# Fitting an antibody Fv to a DUF1858 protein

The starting design was an antibody Fv that sat across a loop and the neighbouring helices of a DUF1858 domain-containing protein from Parvibaculum. All structures and outcomes here were predicted computationally, and none was tested by experiment.

Target sequence: MPEIDLSTVTVGEWLRRWPETVRVFLNYKMNCPACPIAPFMTIDEAASEYRVDANLLKRDLMQMLKERAPQER

Starting heavy chain (HC) and light chain (LC): VH: QVQLQQSGPRLVRPSQTLSLTCAISGDSITAKNAVWSWIRQSPSRGLEWLGRTLYKGKWYNDYAVSVKSRITVNPDTSRNQFTLQLNSVTPEDTALYYCARFNGIRLGDVIWGQGTLVTVSS VL: QSALTQPASVSGSPGQSITISCTGTSSDVLRVMLISWYQQHPDKAPKVLLYEVSKRPSGVSSRFSGSKSGNTASLTISGLQAEDQADYHCSSWWGGDELVFGGGTKLTVL

Residues are numbered sequentially along each chain, not by an antibody scheme. The HC covered the target's largely hydrophobic loop, Cys35 to Met41, and its Lys32 and Lys56 formed salt bridges with target Glu49 and Glu45, respectively. The LC lay against target Val22, Leu26, Asn31, Ala34 and Pro36.

## The central loop and its flanks

The first variant combined HC Y60N and I105P. Tyr60 had rested on target Phe40, and Ile105, in CDR-H3, on target Ile37, Met41 and Tyr50. Predicted affinity was essentially unchanged, so the start remained the running best. Asn60 still met Phe40, while Pro105 kept Ile37 and traded its other partners for target Glu49 and a backbone hydrogen bond to Asn31, perhaps an even exchange.

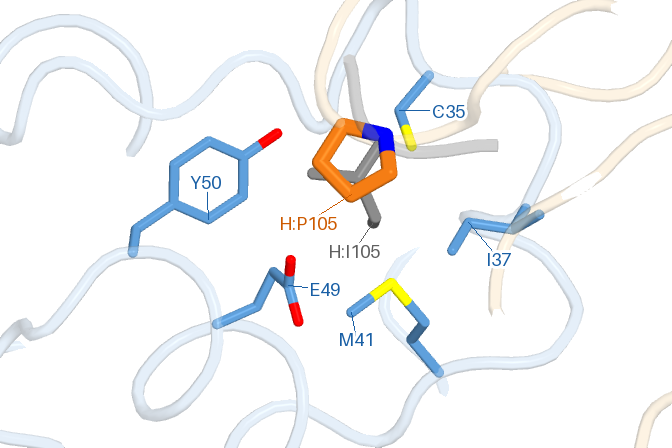
HC I105P, with the old side chain gray, the new one orange, and target residues including Ile37, Met41 and Glu49 blue. Only one of the repeated predictions is pictured each time, with dashes for its possible hydrogen bonds; some don't hold up in repeat predictions, and the text doesn't count them.

HC I105T came with HC L107W, which replaced a leucine touching target Cys35. This was a poorer predicted binder. It could not be placed reliably on the target, so contacts offered no explanation.

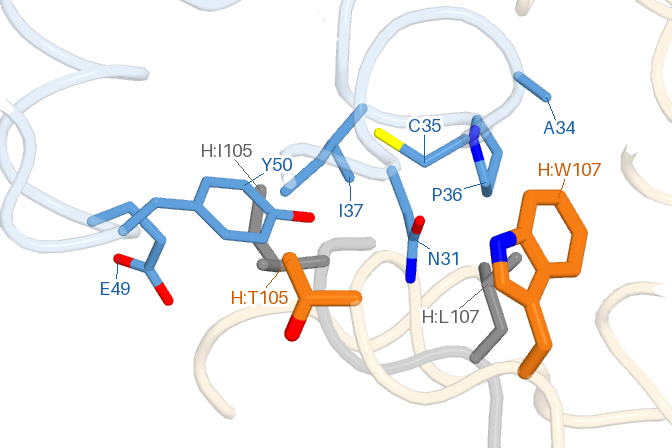
HC I105T and L107W near target Cys35, Pro36, Ile37 and Tyr50.

HC G104E altered a glycine that grazed target Cys35, Pro36 and Ile37, and LC L34F a CDR-L1 leucine lying against target Asn31 and Ala34. Predicted affinity decreased, and the pose was uncertain. A charged side chain may have fitted badly beside the hydrophobic loop, though the pairing left the cause open.

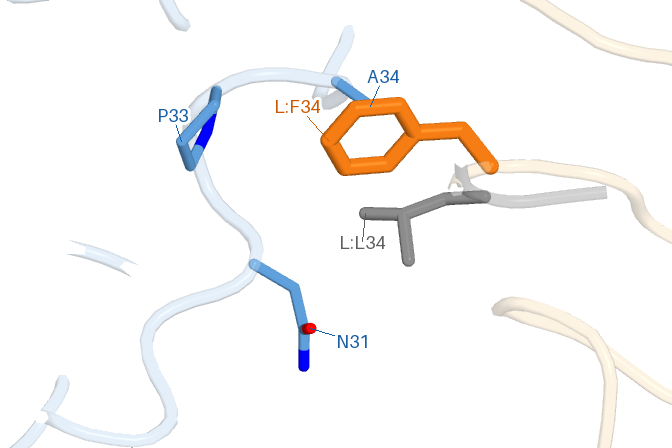
LC L34F, overlaid on the earlier pose, beside target Asn31, Pro33 and Ala34.

LC M33L changed a CDR-L1 methionine that touched target Val22 and Leu26. Predicted affinity held about level, and methionine stayed. The shorter leucine met target Pro33 and Ala34 instead, apparently swapping one hydrophobic patch for a comparable one.

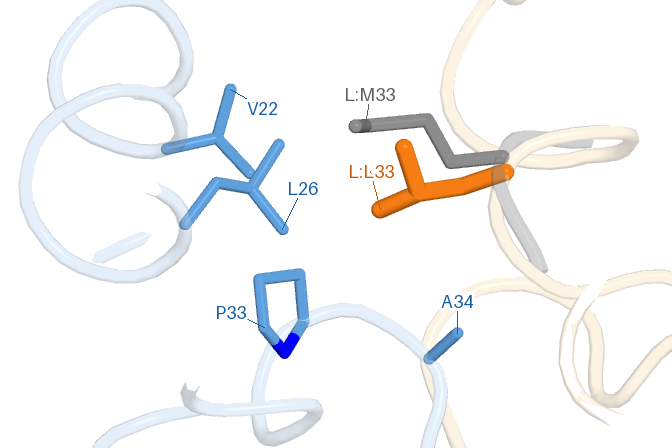
LC M33L among target Val22, Leu26, Pro33 and Ala34.

## The helices on either side

HC K56Y, in CDR-H2, was paired with LC D97W, in CDR-L3. Besides its salt bridge, Lys56 had contacted target Phe40 and hydrogen-bonded to its backbone, whereas Asp97 had only brushed target Pro39. Predicted affinity increased, and both mutations entered the running best. Tyr56 lay against target Ile37, Phe40 and Glu45, hydrogen-bonding to the glutamate, and Trp97 spread over target Gly12, Arg16 and Pro39. Either ring, or both, may have helped by burying more surface.

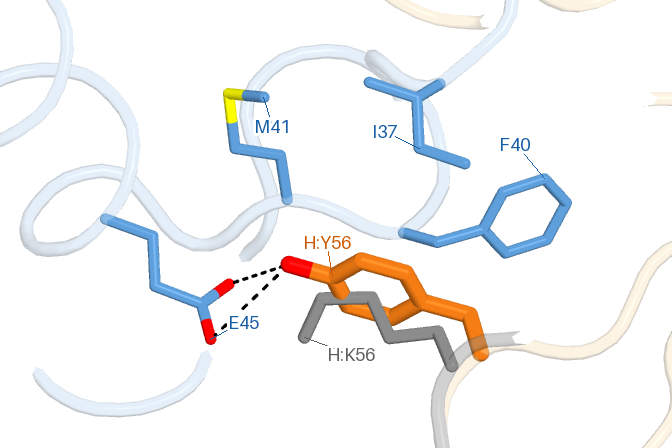
HC K56Y with target Ile37, Phe40, Met41 and Glu45.

LC L34F, again replacing the leucine on target Asn31 and Ala34, was next combined with HC N103H, at a CDR-H3 residue that skimmed target Pro36. This better predicted binder became the running best. His103 stayed peripheral, while Phe34 added target Leu26 and Pro33, and nearby contacts shifted. The ring's wider reach was a plausible cause, which cast suspicion on G104E in the earlier pairing, although neither variant isolated L34F.

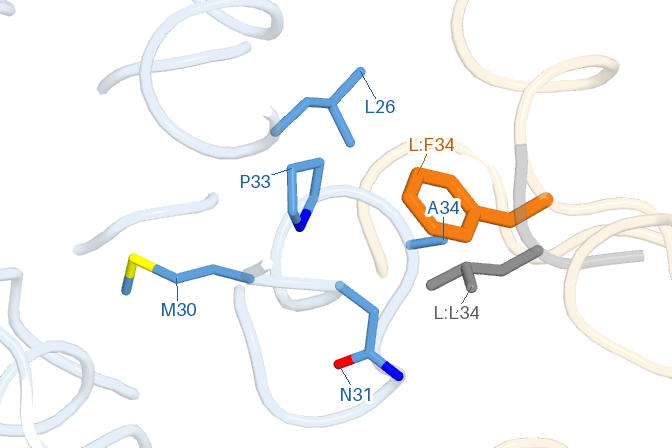
LC L34F with target Leu26, Asn31, Pro33 and Ala34.

HC R52T and L107I followed. Arg52, in CDR-H2, had hydrogen-bonded to the backbone of target Pro36 and leaned on Phe40; Leu107 had touched target Ala34 and Pro36. Predicted affinity decreased sharply. Thr52 made no lasting contact, Ile107 kept only Ala34, and HC Tyr56 lost its hydrogen bond. Threonine was probably too short to anchor the loop as arginine had.

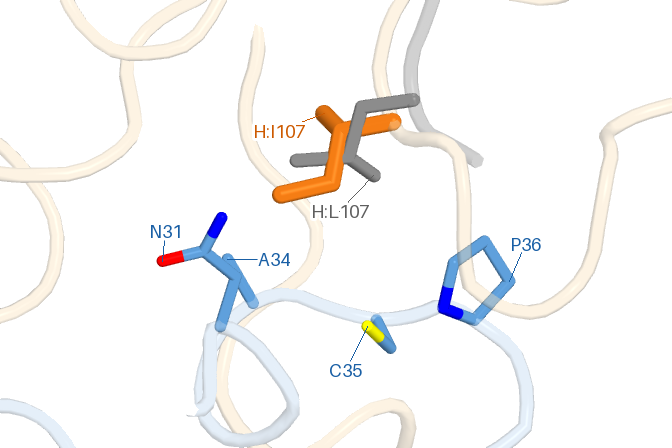
HC L107I beside target Ala34, Cys35 and Pro36.

HC A34I changed a CDR-H1 residue with no stable target contact, while LC W97L replaced the ring covering target Gly12, Glu13, Arg16 and Pro39. The result was a poorer predicted binder. Ile34 found no partner, Leu97 reached only Pro39, and HC Gly104 lost a backbone hydrogen bond to target Ile37. Uncovering the helix likely contributed, though Ile34 may have acted indirectly.

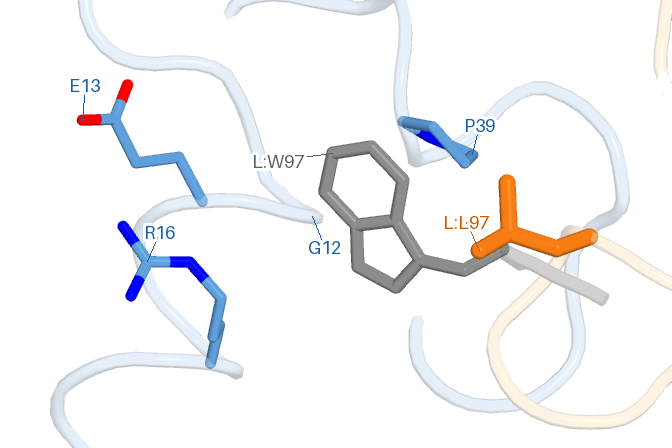
LC W97L with target Gly12, Glu13, Arg16 and Pro39.

HC L107M and LC F34W altered the leucine on target Ala34 and Pro36 and the phenylalanine on target Leu26, Asn31, Pro33 and Ala34. Predicted affinity decreased. Met107 lost Pro36 and Trp34 lost Pro33, suggesting that shape mattered more here than added length or bulk.

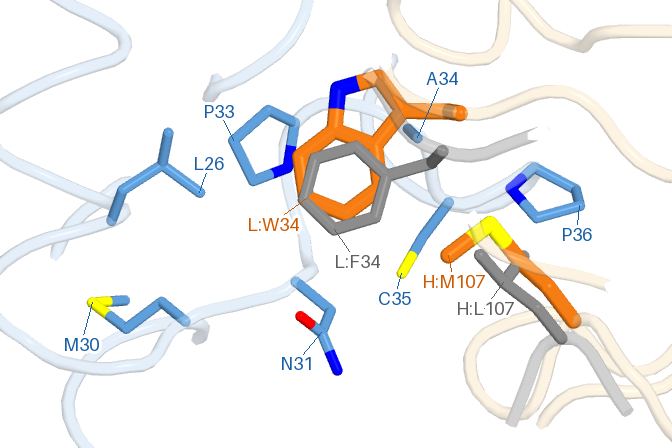
LC F34W and HC L107M near target Leu26, Pro33, Ala34 and Pro36.

## Around target Pro36, Ile37 and Glu49

HC N33Y replaced a CDR-H1 asparagine that scarcely reached target Ile37. Predicted affinity increased, making this the running best. Tyr33 settled against target Ile37, Met41 and Glu49 and hydrogen-bonded to Glu49, while HC Ile105 gave up Met41. The gain belonged to this mutation alone, probably because tyrosine offered a ring to the hydrophobic residues and a hydroxyl to the adjacent carboxylate.

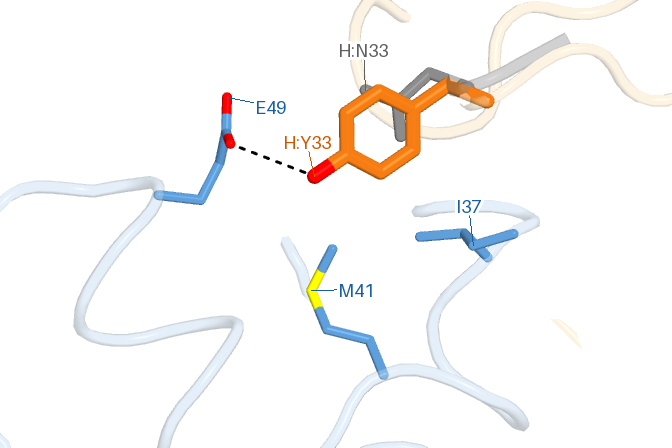
HC N33Y with target Ile37, Met41 and Glu49.

LC W93F shrank the CDR-L3 ring resting on target Pro36. The variant was a poorer predicted binder. Phe93 still met Pro36, but LC Trp97 lost target Glu13, so the larger ring may have helped position its own loop.

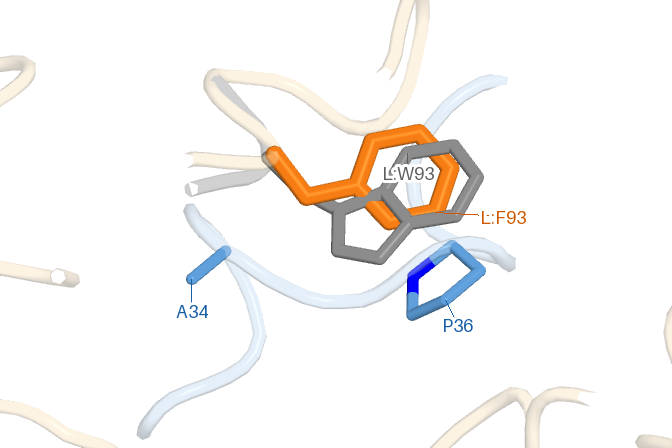
LC W93F beside target Ala34 and Pro36.

HC Y33L replaced the new tyrosine, and HC I105F an isoleucine now touching target Cys35 and Glu49, its backbone hydrogen-bonded to Asn31. Predicted affinity decreased. Phe105 kept those contacts and added target Tyr50, but Leu33 held only target Ile37. Losing the tyrosine's reach and hydroxyl seemed the likelier cost.

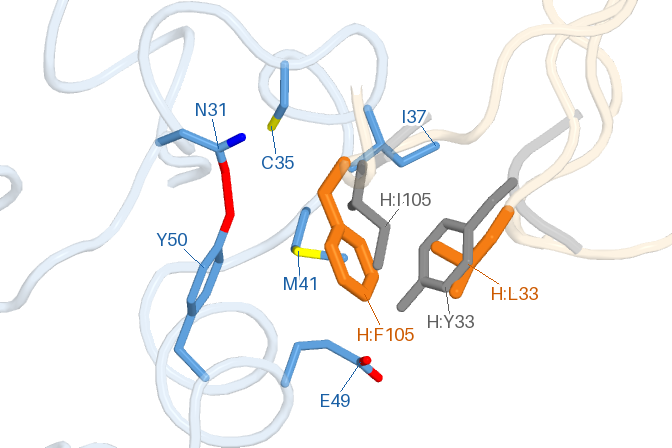
HC Y33L and I105F among target Ile37, Met41, Glu49 and Tyr50.

HC Y56E was combined with G104F. Tyr56 had covered target Ile37, Phe40, Met41 and Glu45, and Gly104 had shared a backbone-to-backbone hydrogen bond with Ile37. This was a far poorer predicted binder, with no dependable pose. Repulsion from Glu45, crowding at position 104, or both could have been responsible.

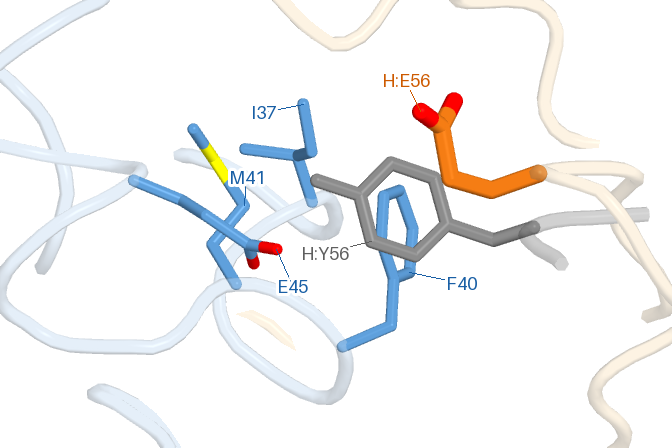
HC Y56E with target Ile37, Phe40, Met41 and Glu45.

The same G104F mutation was then paired with HC L107Y, at the leucine on target Pro36. Predicted affinity decreased steeply, and the binding geometry was unresolved. Every variant replacing Gly104 had fared worse, suggesting little room for a side chain, though each carried another mutation.

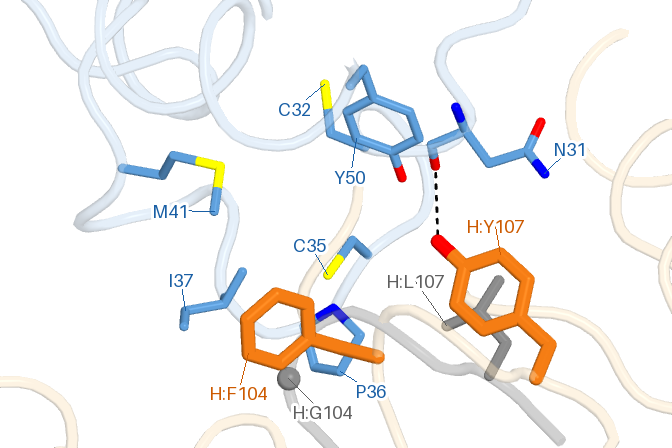
HC G104F and L107Y near target Cys35, Pro36 and Ile37.

## Around target Pro39, Phe40 and Asn31

HC Y60F removed the hydroxyl from the CDR-H2 tyrosine on target Phe40. Predicted affinity hardly moved, and tyrosine was retained. Phe60 preserved the contact, as asparagine had, so the hydroxyl appeared dispensable.

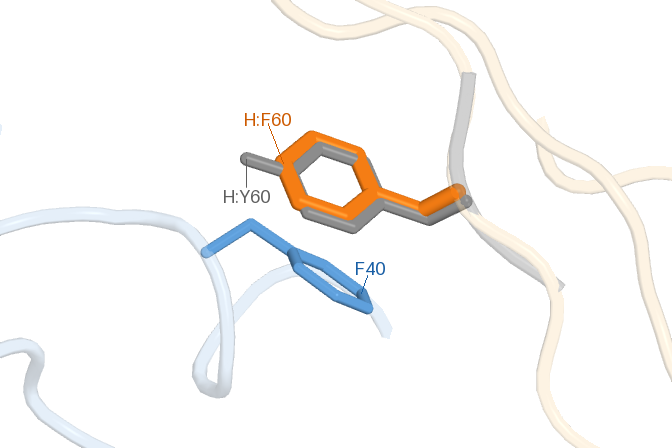
HC Y60F beside target Phe40.

LC E52S and W97I came together. Glu52, in CDR-L2, had hydrogen-bonded to target Asn31; Trp97 had covered its helical patch and hydrogen-bonded to the backbone of target Gly12. A large decrease in predicted affinity followed. Ser52 only grazed Asn31, and Ile97 kept just target Pro39. Both replacements were probably too small to reach across.

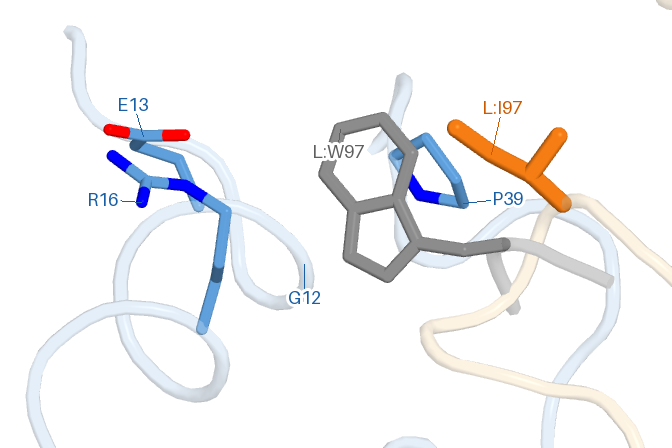
LC W97I with target Gly12, Glu13, Arg16 and Pro39.

HC R52L and H103L replaced the arginine holding target Pro36 and Phe40 and the histidine skimming Pro36. The variant was a much poorer predicted binder. Neither leucine engaged the target appreciably, and HC Tyr56 and Gly104 lost their hydrogen bonds. As with R52T, removing arginine may have loosened the surrounding interface.

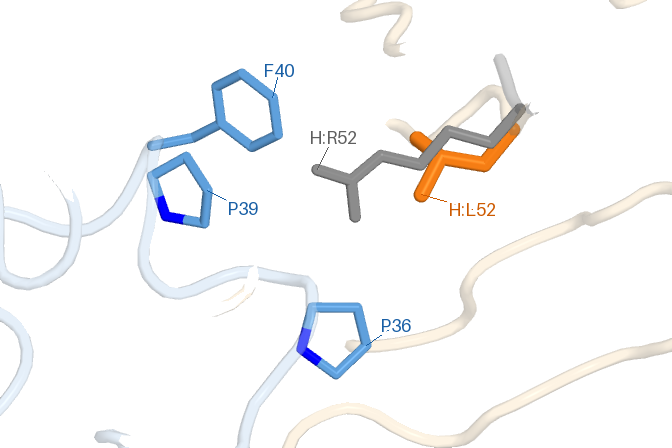
HC R52L near target Pro36, Pro39 and Phe40.

HC Y56S and LC W97V removed the rings lying on the target's Phe40 and Arg16 patches, respectively. Predicted affinity decreased greatly. No trustworthy pose emerged, but such small side chains presumably could not cover either surface.

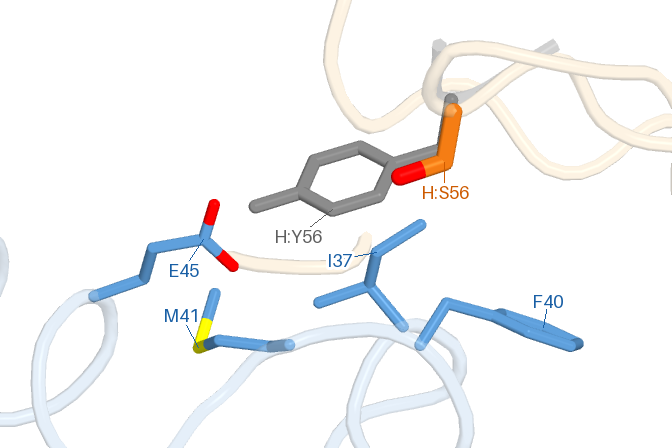
HC Y56S, overlaid on the earlier pose, with target Ile37, Phe40, Met41 and Glu45.

## The whole interface

The overall best design carried HC N33Y, K56Y and N103H with LC L34F and D97W. It was a far better predicted binder than the start, with a confidently modelled interface.

Final sequences: VH: QVQLQQSGPRLVRPSQTLSLTCAISGDSITAKYAVWSWIRQSPSRGLEWLGRTLYYGKWYNDYAVSVKSRITVNPDTSRNQFTLQLNSVTPEDTALYYCARFHGIRLGDVIWGQGTLVTVSS VL: QSALTQPASVSGSPGQSITISCTGTSSDVLRVMFISWYQQHPDKAPKVLLYEVSKRPSGVSSRFSGSKSGNTASLTISGLQAEDQADYHCSSWWGGWELVFGGGTKLTVL

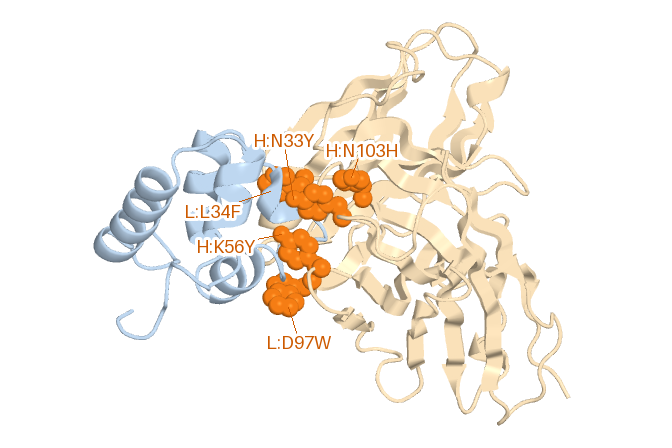
The final complex, with the target pale blue, the binder pale orange and side chains that differ from the start as orange spheres.

The predictions favored tyrosines at HC 33 and 56, each covering hydrophobic loop residues while hydrogen-bonding to a target glutamate. They also favored tryptophan at LC 97 to span target Gly12, Arg16 and Pro39, tryptophan at LC 93 over target Pro36, and phenylalanine at LC 34 by target Leu26. At the centre, they favored keeping HC Arg52 and Gly104 to hold the loop's backbone, with HC Leu107 alongside and LC Glu52 on target Asn31. Of these preferences, only HC Tyr33 and LC Trp93 rested on single mutations.

HC 60 and LC 33 tolerated the substitutions tried. The predictions argued against shrinking the key aromatics, shortening HC Arg52, adding bulk at HC 104 or 107, or placing an acid at HC 56 beside target Glu45.